The target is a RICIN domain-containing protein from an unclassified Streptomyces.

Target sequence: MKQHVKPRRHRTLLTFAAATAMAALSTTSAQAAQQLPADFEINRIVNQQSGFCLEVNDGNPENGARAQQWSCAGGTSAWMRWRWEKIGPVDPNVWGGGGTVYRIRNASTNKCLEVADSRLDNGAPVQQWTCENVNTQKWILDHDPWTFRTAVLANLNSLKCLEIPDASVGSNGALAHQWTCGEGIAQKWDY

Starting minibinder sequence: MKKFEFPNRPPTEEDLRYAVEYFAESAEGFLERARETDDPEERADALERAEFSARNARLYLEALR

Folding the sequences together gives this model.
């Protein structure tokens, strides 16, 4: 007569489905965070009209070196990479569309993207300068609803947008300036 | 050529169709420039812009479903 004693198995009644509501909330929060550059994120800033990358010419270390666009094909160069330093939400009385204010620092030169001389006029040069706590070195990222990571970049001092002028937008070395914000894709940037 | 703009609102179906047409025409124009030039650097730049434009056309076409 065979006698069998089977080992007893303890059943763990842990359910793995308990996080459904948490997943929905987490998904919403994660999407919002992914649409904005994380604090200290380093990336390329690509013009939607040209497909070219914002850079400082050959990593020129000087104050006043102009921001320009160049083919992204050499895309590992630090002078076409930018570090996003998050400041916080923009005051809705300043910018009614909402947005997030950043300092934008060149990864090669460690200098800040600014509008020259705190100018308020169309065509004012965009350049790098030693980082200071001034509004001309702060940029409102106002997310464009057409794509996941496209925005206008409005200068906090002038409320004008970073742009590659239409007349030169097809060229390597085209110089960035500020211009009244509109709907043209020369003012739209992938980040 | 029509000037393309992104309205400051979510795109309508008509907006997306216009964007597809715009970027497809742009890609075609850059491919033609790449074929016409004898300068290798200009050719590479034109091909880069053609690829970028074609990518955008596909992106907006997919949004139409």
């Amino acid at each position: 007569m065979k006698q069998h004693v089977k080992p007893r198995r303890h059943r763990t009644l842990l359910t793995f489905a308990a996080a459904t509501a948490m997943a929905a909330l987490s998904t919403t929060s994660a999407q919002a965070a992914q649409q904005l550059p994380a604090d200290f994120e380093i990336n390329r800033i690509v013009n939607q009209q040209s497909g070219f990358c914002l850079e400082v010419n050959d990593g020129n270390p000087e104050n006043g070196a102009r921001a320009q666009q160049w083919s992204c094909a050499g895309g590992t160069s630090a002078w076409m990479r930018w570090r996003w330093e998050k400041i916080g939400p923009v005051d809705p009385n300043v910018w009614g569309g909402g947005g997030t204010v950043y300092r934008i620092r060149n990864a090669s030169t460690n200098k800040c993207l600014e509008v020259a001389d705190s100018r308020l006029d169309n065509g004012a040069p965009v350049q790098q300068w030693t980082c200071e706590n001034v509004n001309t070195q702060k940029w409102i990222l106002d997310h464009d609803p057409w794509t996941f990571r496209t925005a206008v970049l409005a200068n906090l001092n002038s409320l004008k947008c970073l742009e590659i002028p239409d007349a030169s937008v097809g060229s390597n070395g085209a110089l960035a300036h500020q211009w009244t914000c509109g709907e043209g894709i020369a003012q739209k940037w992938d980040y | 050529m029509k000037k393309f703009e992104f309205p400051n609102r979510p795109p309508t179906e008509e907006d997306l169709r216009y964007a597809v047409e715009y970027f497809a025409e742009s890609a075609e124009g850059f491919l033609e420039r790449a074929r016409e030039t004898d300068d290798p650097e200009e050719r590479a730049d034109a091909l880069e812009r053609a690829e970028f434009s074609a990518r955008n056309a596909r992106l907006y076409l997919e949004a139409l479903r």

All structures and binding outcomes described here are computational predictions, and none has been tested by experiment.

## Step 1: Y60N

Each step is compared with its parent, the best design so far, beginning with the starting sequence. Y60N replaces a tyrosine in the binder's second helix that rests against target T147. As a result of this change, predicted affinity decreases. The variant cannot be placed on the target with confidence, but a plausible explanation is that the short, polar asparagine covers less surface than the ring.

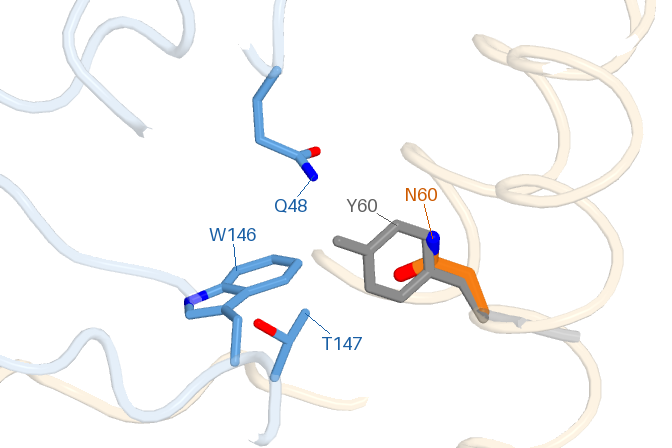
Y60N overlaid on the parent's pose near target Q48, W146 and T147, with the old side chain gray, the new one orange and target residues blue. The close-ups each come from a single predicted structure, whose polar contacts are dashed; the discussion ignores those that don't recur across predictions.

## Step 2: F52K

Binder F52, also in the second helix, packs against target V46, Q48 and G51. In terms of modelled binding, F52K presumably makes the binder inferior to the parent. No reliable pose emerges. A flexible, charged lysine is probably a poor match for a patch that accommodates a flat, nonpolar ring.

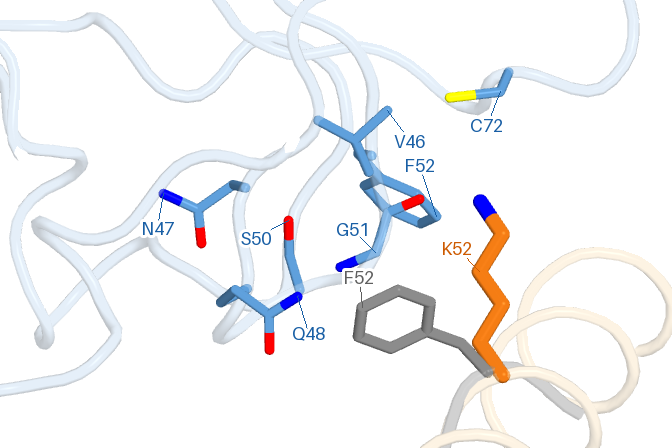
F52K overlaid on the parent's pose beside target V46, Q48 and G51.

## Step 3: F52H

F52H puts a different ring in place of the phenylalanine lying on target V46, Q48 and G51. This variant shows reduced predicted binding, and its placement is again uncertain. Histidine is smaller and more polar, which suggests that the site needs hydrophobic bulk as well as a flat shape.

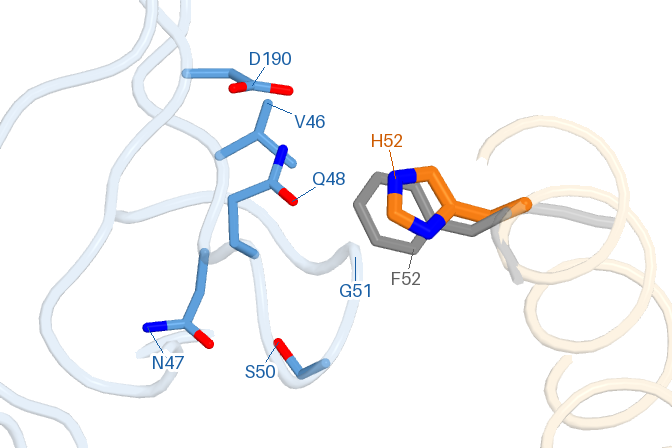
F52H overlaid on the parent's pose near target V46, Q48, G51 and D190.

## Step 4: P7E

P7, in the binder's N-terminal loop, packs on target W146 and hydrogen bonds to it through the backbone. When P7E is introduced, computed affinity falls. With no dependable pose, the cause can only be inferred: proline restrains the loop and offers tryptophan a compact nonpolar face, whereas glutamate does neither.

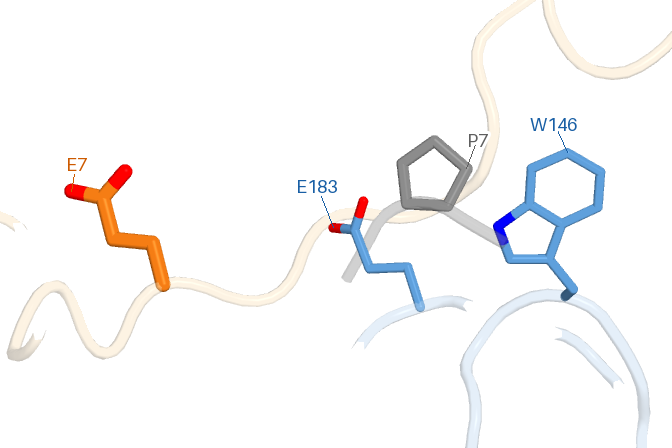
P7E overlaid on the parent's pose with target W146 and E183.

## Step 5: P11G

P11G removes another loop proline that lies against target W146. Against the parent, it likely loses on predicted binding, and the model settles on no convincing arrangement. Glycine has no side chain to pack and makes the loop more flexible, either of which could matter. The starting design remains the parent.

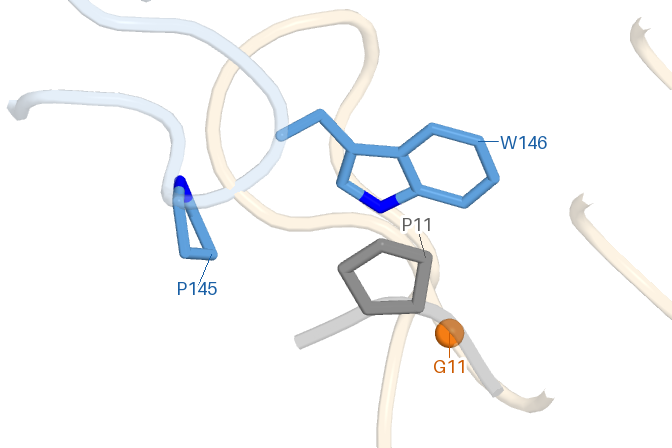
P11G overlaid on the parent's pose next to target P145 and W146.

## Step 6: E48Y+S53F

Both changes fall in the second helix. Binder E48 packs on target F52 and S71 and hydrogen bonds to S71 and the C72 backbone, while binder S53 has no consistent contact. As a result of E48Y+S53F, predicted affinity increases greatly, and the variant becomes the parent.

In a shifted pose, Y48 lies on target C72 and A73, and F53 covers target Q49 and S50. Binder F52 adds target D190 to its contacts, and binder D45 moves from target N172 to S71. The two rings probably bury more surface than the polar residues did, although their contributions cannot be separated.

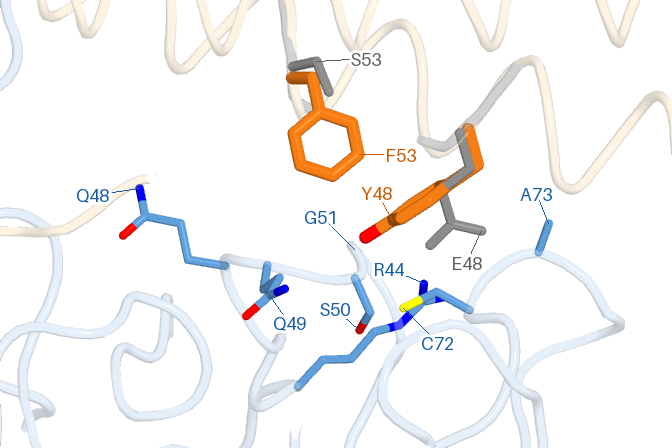
E48Y+S53F near target Q49, S50, C72 and A73, with the old binder overlaid on the new pose.

## Step 7: R9E+E28V+D45E

In the binder, the backbone of R9 hydrogen bonds to target W146, E28 in the first helix has no stable contact, and D45 both packs on and hydrogen bonds to target S71. For predicted binding, R9E+E28V+D45E presumably makes the binder far inferior to the parent.

E45 keeps the S71 contacts and V28 stays off the interface, but E9 only grazes W146. The loop moves, with binder F4 leaving target I185 for W95 and C181. Added negative charge near the target's acidic residues may be responsible, though no single change is isolated.

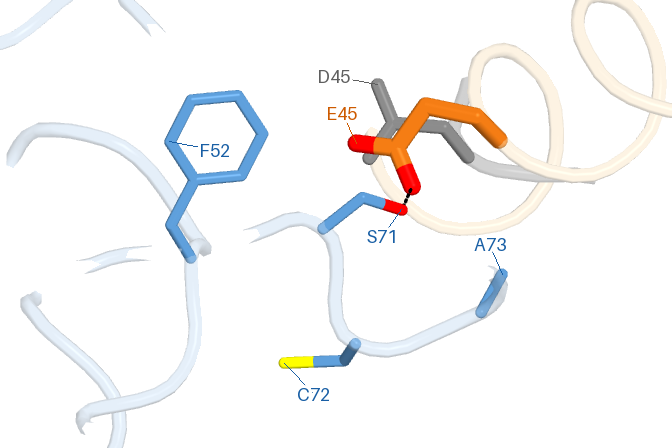
D45E beside target F52, S71, C72 and A73.

## Step 8: N8S+E28W+F52N

Binder N8 makes a backbone hydrogen bond to target E183, binder E28 has no regular partner, and binder F52 sits on target V46, Q48, G51 and D190. The N8S+E28W+F52N variant shows sharply reduced predicted binding and yields no trustworthy pose. Losing the phenylalanine is a likely cause, given steps 2 and 3, but the other changes may contribute.

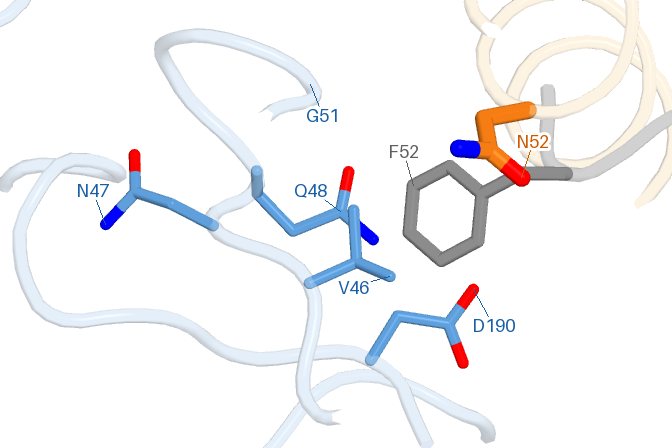
F52N among target V46, N47, Q48, G51 and D190.

## Step 9: P7Y+F23L

This step alters binder P7, which lies on target W146, and F23 of the first helix, which touches target Q48 in the parent. With P7Y+F23L in the binder, modelled affinity falls.

Y7 packs on target V152 instead of W146, and L23 scarcely reaches Q48. The displaced loop also loses its backbone hydrogen bonds to target E183. As in step 4, proline may be needed to shape the loop, although the smaller residue at position 23 could share the blame.

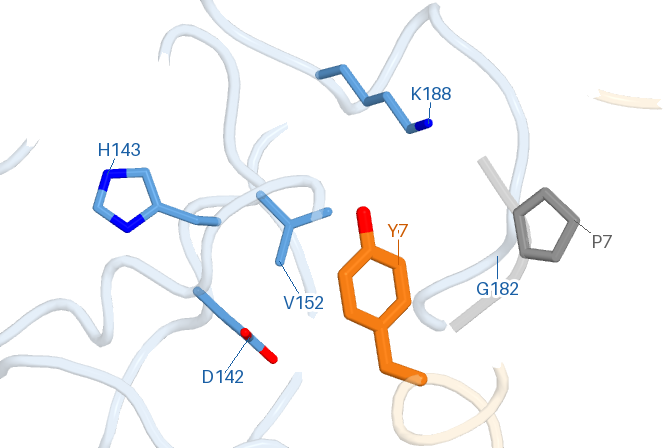
P7Y near target H143, V152 and K188, with the old binder overlaid on the new pose.

## Step 10: F6M

Binder F6 packs on target W146, I185 and K188, and its backbone pairs with that of E183. Against the parent, F6M likely wins on predicted binding, and it is carried forward.

M6 keeps all these contacts and also reaches target D144. As the pose adjusts, binder P7 gains packing on E183 while binder N8 loses its hydrogen bond there. Methionine stays hydrophobic but can bend, so it may fit this site more closely than a rigid ring.

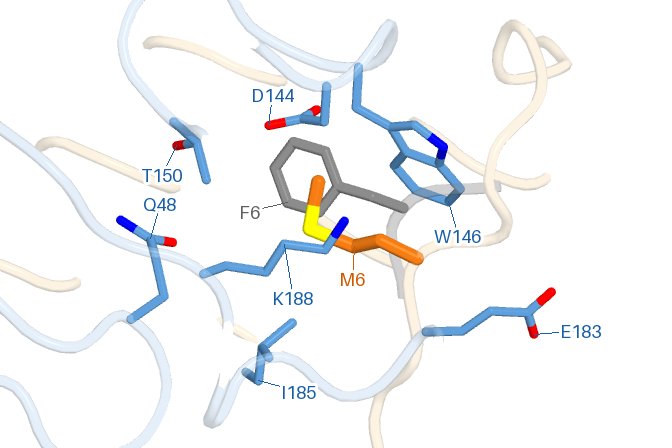
F6M among target D144, W146, E183, I185 and K188.

## Step 11: E5Y+R58I+Y60F

Binder E5 lies against target E183, bringing like charges together. In the second helix, R58 touches target A21, and Y60 now packs on target W146 and T147. As a result of E5Y+R58I+Y60F, predicted affinity increases, making this the new parent.

Y5 packs on target E183 and G184, F60 retains the tyrosine's contacts, and I58 has no lasting partner. Relief of charge repulsion at position 5 is the most evident explanation, but the changes are tested only together. Position 60 appears able to do without its hydroxyl.

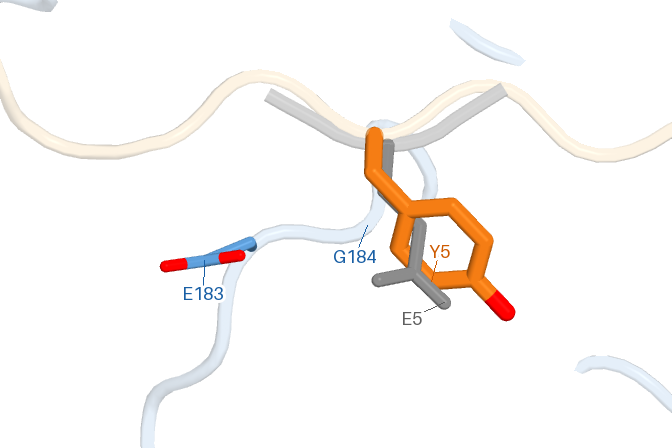
E5Y against target E183 and G184.

## Step 12: M6R+N56T

Binder M6 occupies the site formed by target D144, W146, I185 and K188, while binder N56 hydrogen bonds to target Q48. In terms of computed binding, M6R+N56T presumably leaves the binder inferior to the parent.

T56 preserves the hydrogen bond, but R6 makes no persistent contact. The pose shifts, breaking the salt bridge from binder K3 to target D166 and the backbone pairing of binder F4 with target I185. This points to arginine, whose charge probably suits the largely nonpolar site poorly.

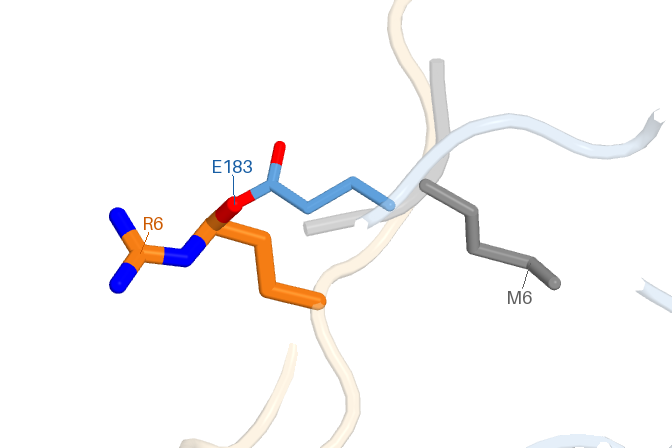
M6R near target E183, with the old binder overlaid on the new pose.

## Step 13: Y5F+M6F

Y5F removes the hydroxyl from the ring on target E183 and G184, and M6F restores phenylalanine at the site beside target W146 and I185. The Y5F+M6F variant shows greatly reduced predicted binding.

F5 moves to target T150, F6 only brushes E183, and binder K3 and F4 lose contacts as in step 12. Since earlier parents accommodate F6, the cause may be the missing hydroxyl or the combination of rings. The contacts do not distinguish these possibilities.

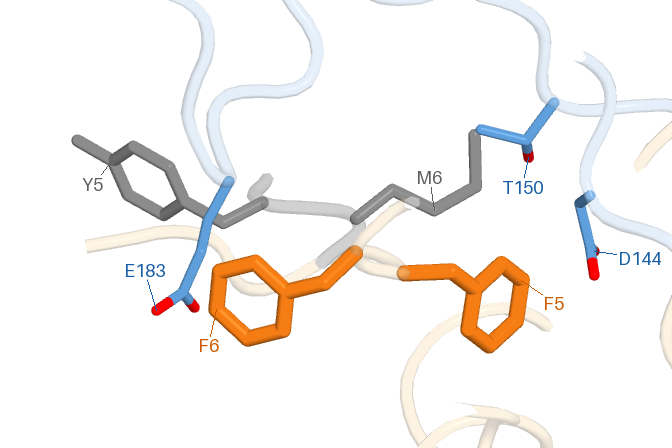
Y5F+M6F near target D144, T150 and E183, with the old binder overlaid on the new pose.

## Step 14: K3Y

K3, near the binder's N-terminus, forms a salt bridge with target D166. When K3Y is introduced, predicted affinity falls steeply.

Y3 makes only marginal contact with target I185. In the altered pose, binder F4 leaves target W146, and binder M6 loses target D144 and K188. Tyrosine cannot replace the charge pair, which appears to hold this end of the loop in position.

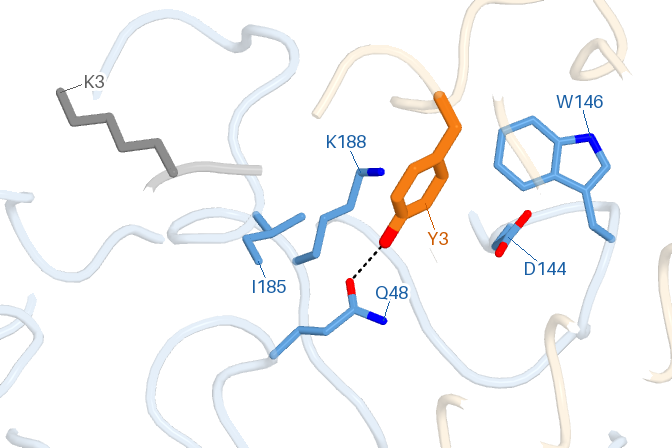
K3Y near target W146, I185 and K188, with the old binder overlaid on the new pose.

## Step 15: Y48Q+L59M+F60L

In the parent, binder Y48 packs on target R44, C72 and A73 and hydrogen bonds to R44. Binder L59 touches target R149, and binder F60 rests on target W146 and T147. Against the parent, Y48Q+L59M+F60L likely loses heavily on predicted binding.

Q48 of the binder stays on C72 and A73 but loses R44, M59 moves to target T147 and F148, and L60 hardly reaches its former partners. Loop contacts are also lost as the pose shifts. Removing two rings probably loosens the helix's fit, though the three changes cannot be assessed individually.

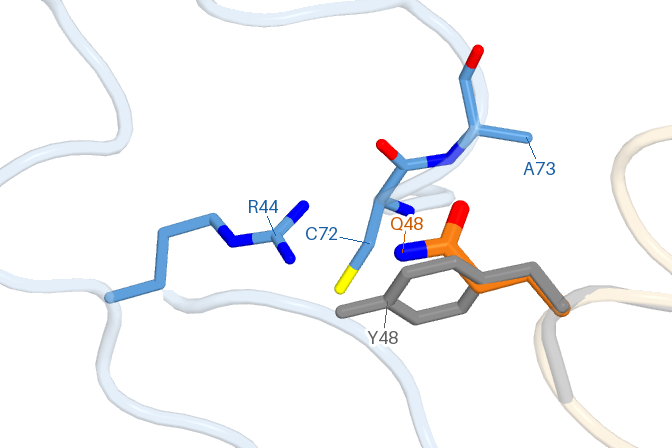
Y48Q beside target R44, C72 and A73, with the old binder overlaid on the new pose.

## The resulting design

The best design is that of step 11, carrying E5Y+F6M+E48Y+S53F+R58I+Y60F. Its interface is confidently modelled, and it is predicted to bind far better than the starting design.

Final sequence: MKKFYMPNRPPTEEDLRYAVEYFAESAEGFLERARETDDPEERADALYRAEFFARNAILFLEALR

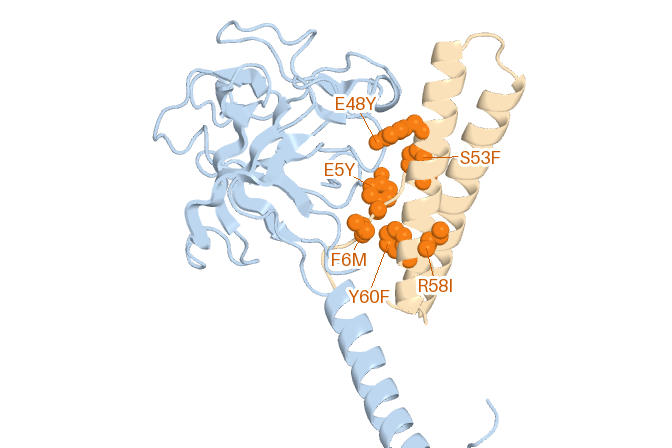
The final complex, with the target pale blue, the binder pale orange and side chains that differ from the start as orange spheres.

The predictions favor a binder that engages this target through both its N-terminal loop and its second helix. In the loop, they favor a positive charge at position 3 for target D166, phenylalanine at 4 against target I185, tyrosine at 5 over target E183 and G184, and a flexible hydrophobic residue at 6. Prolines at 7 and 11 suit target W146.

Along the helix, the predictions favor aromatic side chains: tyrosine at 48 against target R44, C72 and A73, and phenylalanines at 52 on target V46 and G51, at 53 on target Q49 and S50, and at 60 on target W146 and T147. The evidence for positions 5, 48 and 53 comes only from combined changes, and position 4 is never varied. The modelled results argue against polar or charged replacements at 6 and 52, smaller residues at 60, acidic side chains near target E183, and removal of K3 or either of those prolines.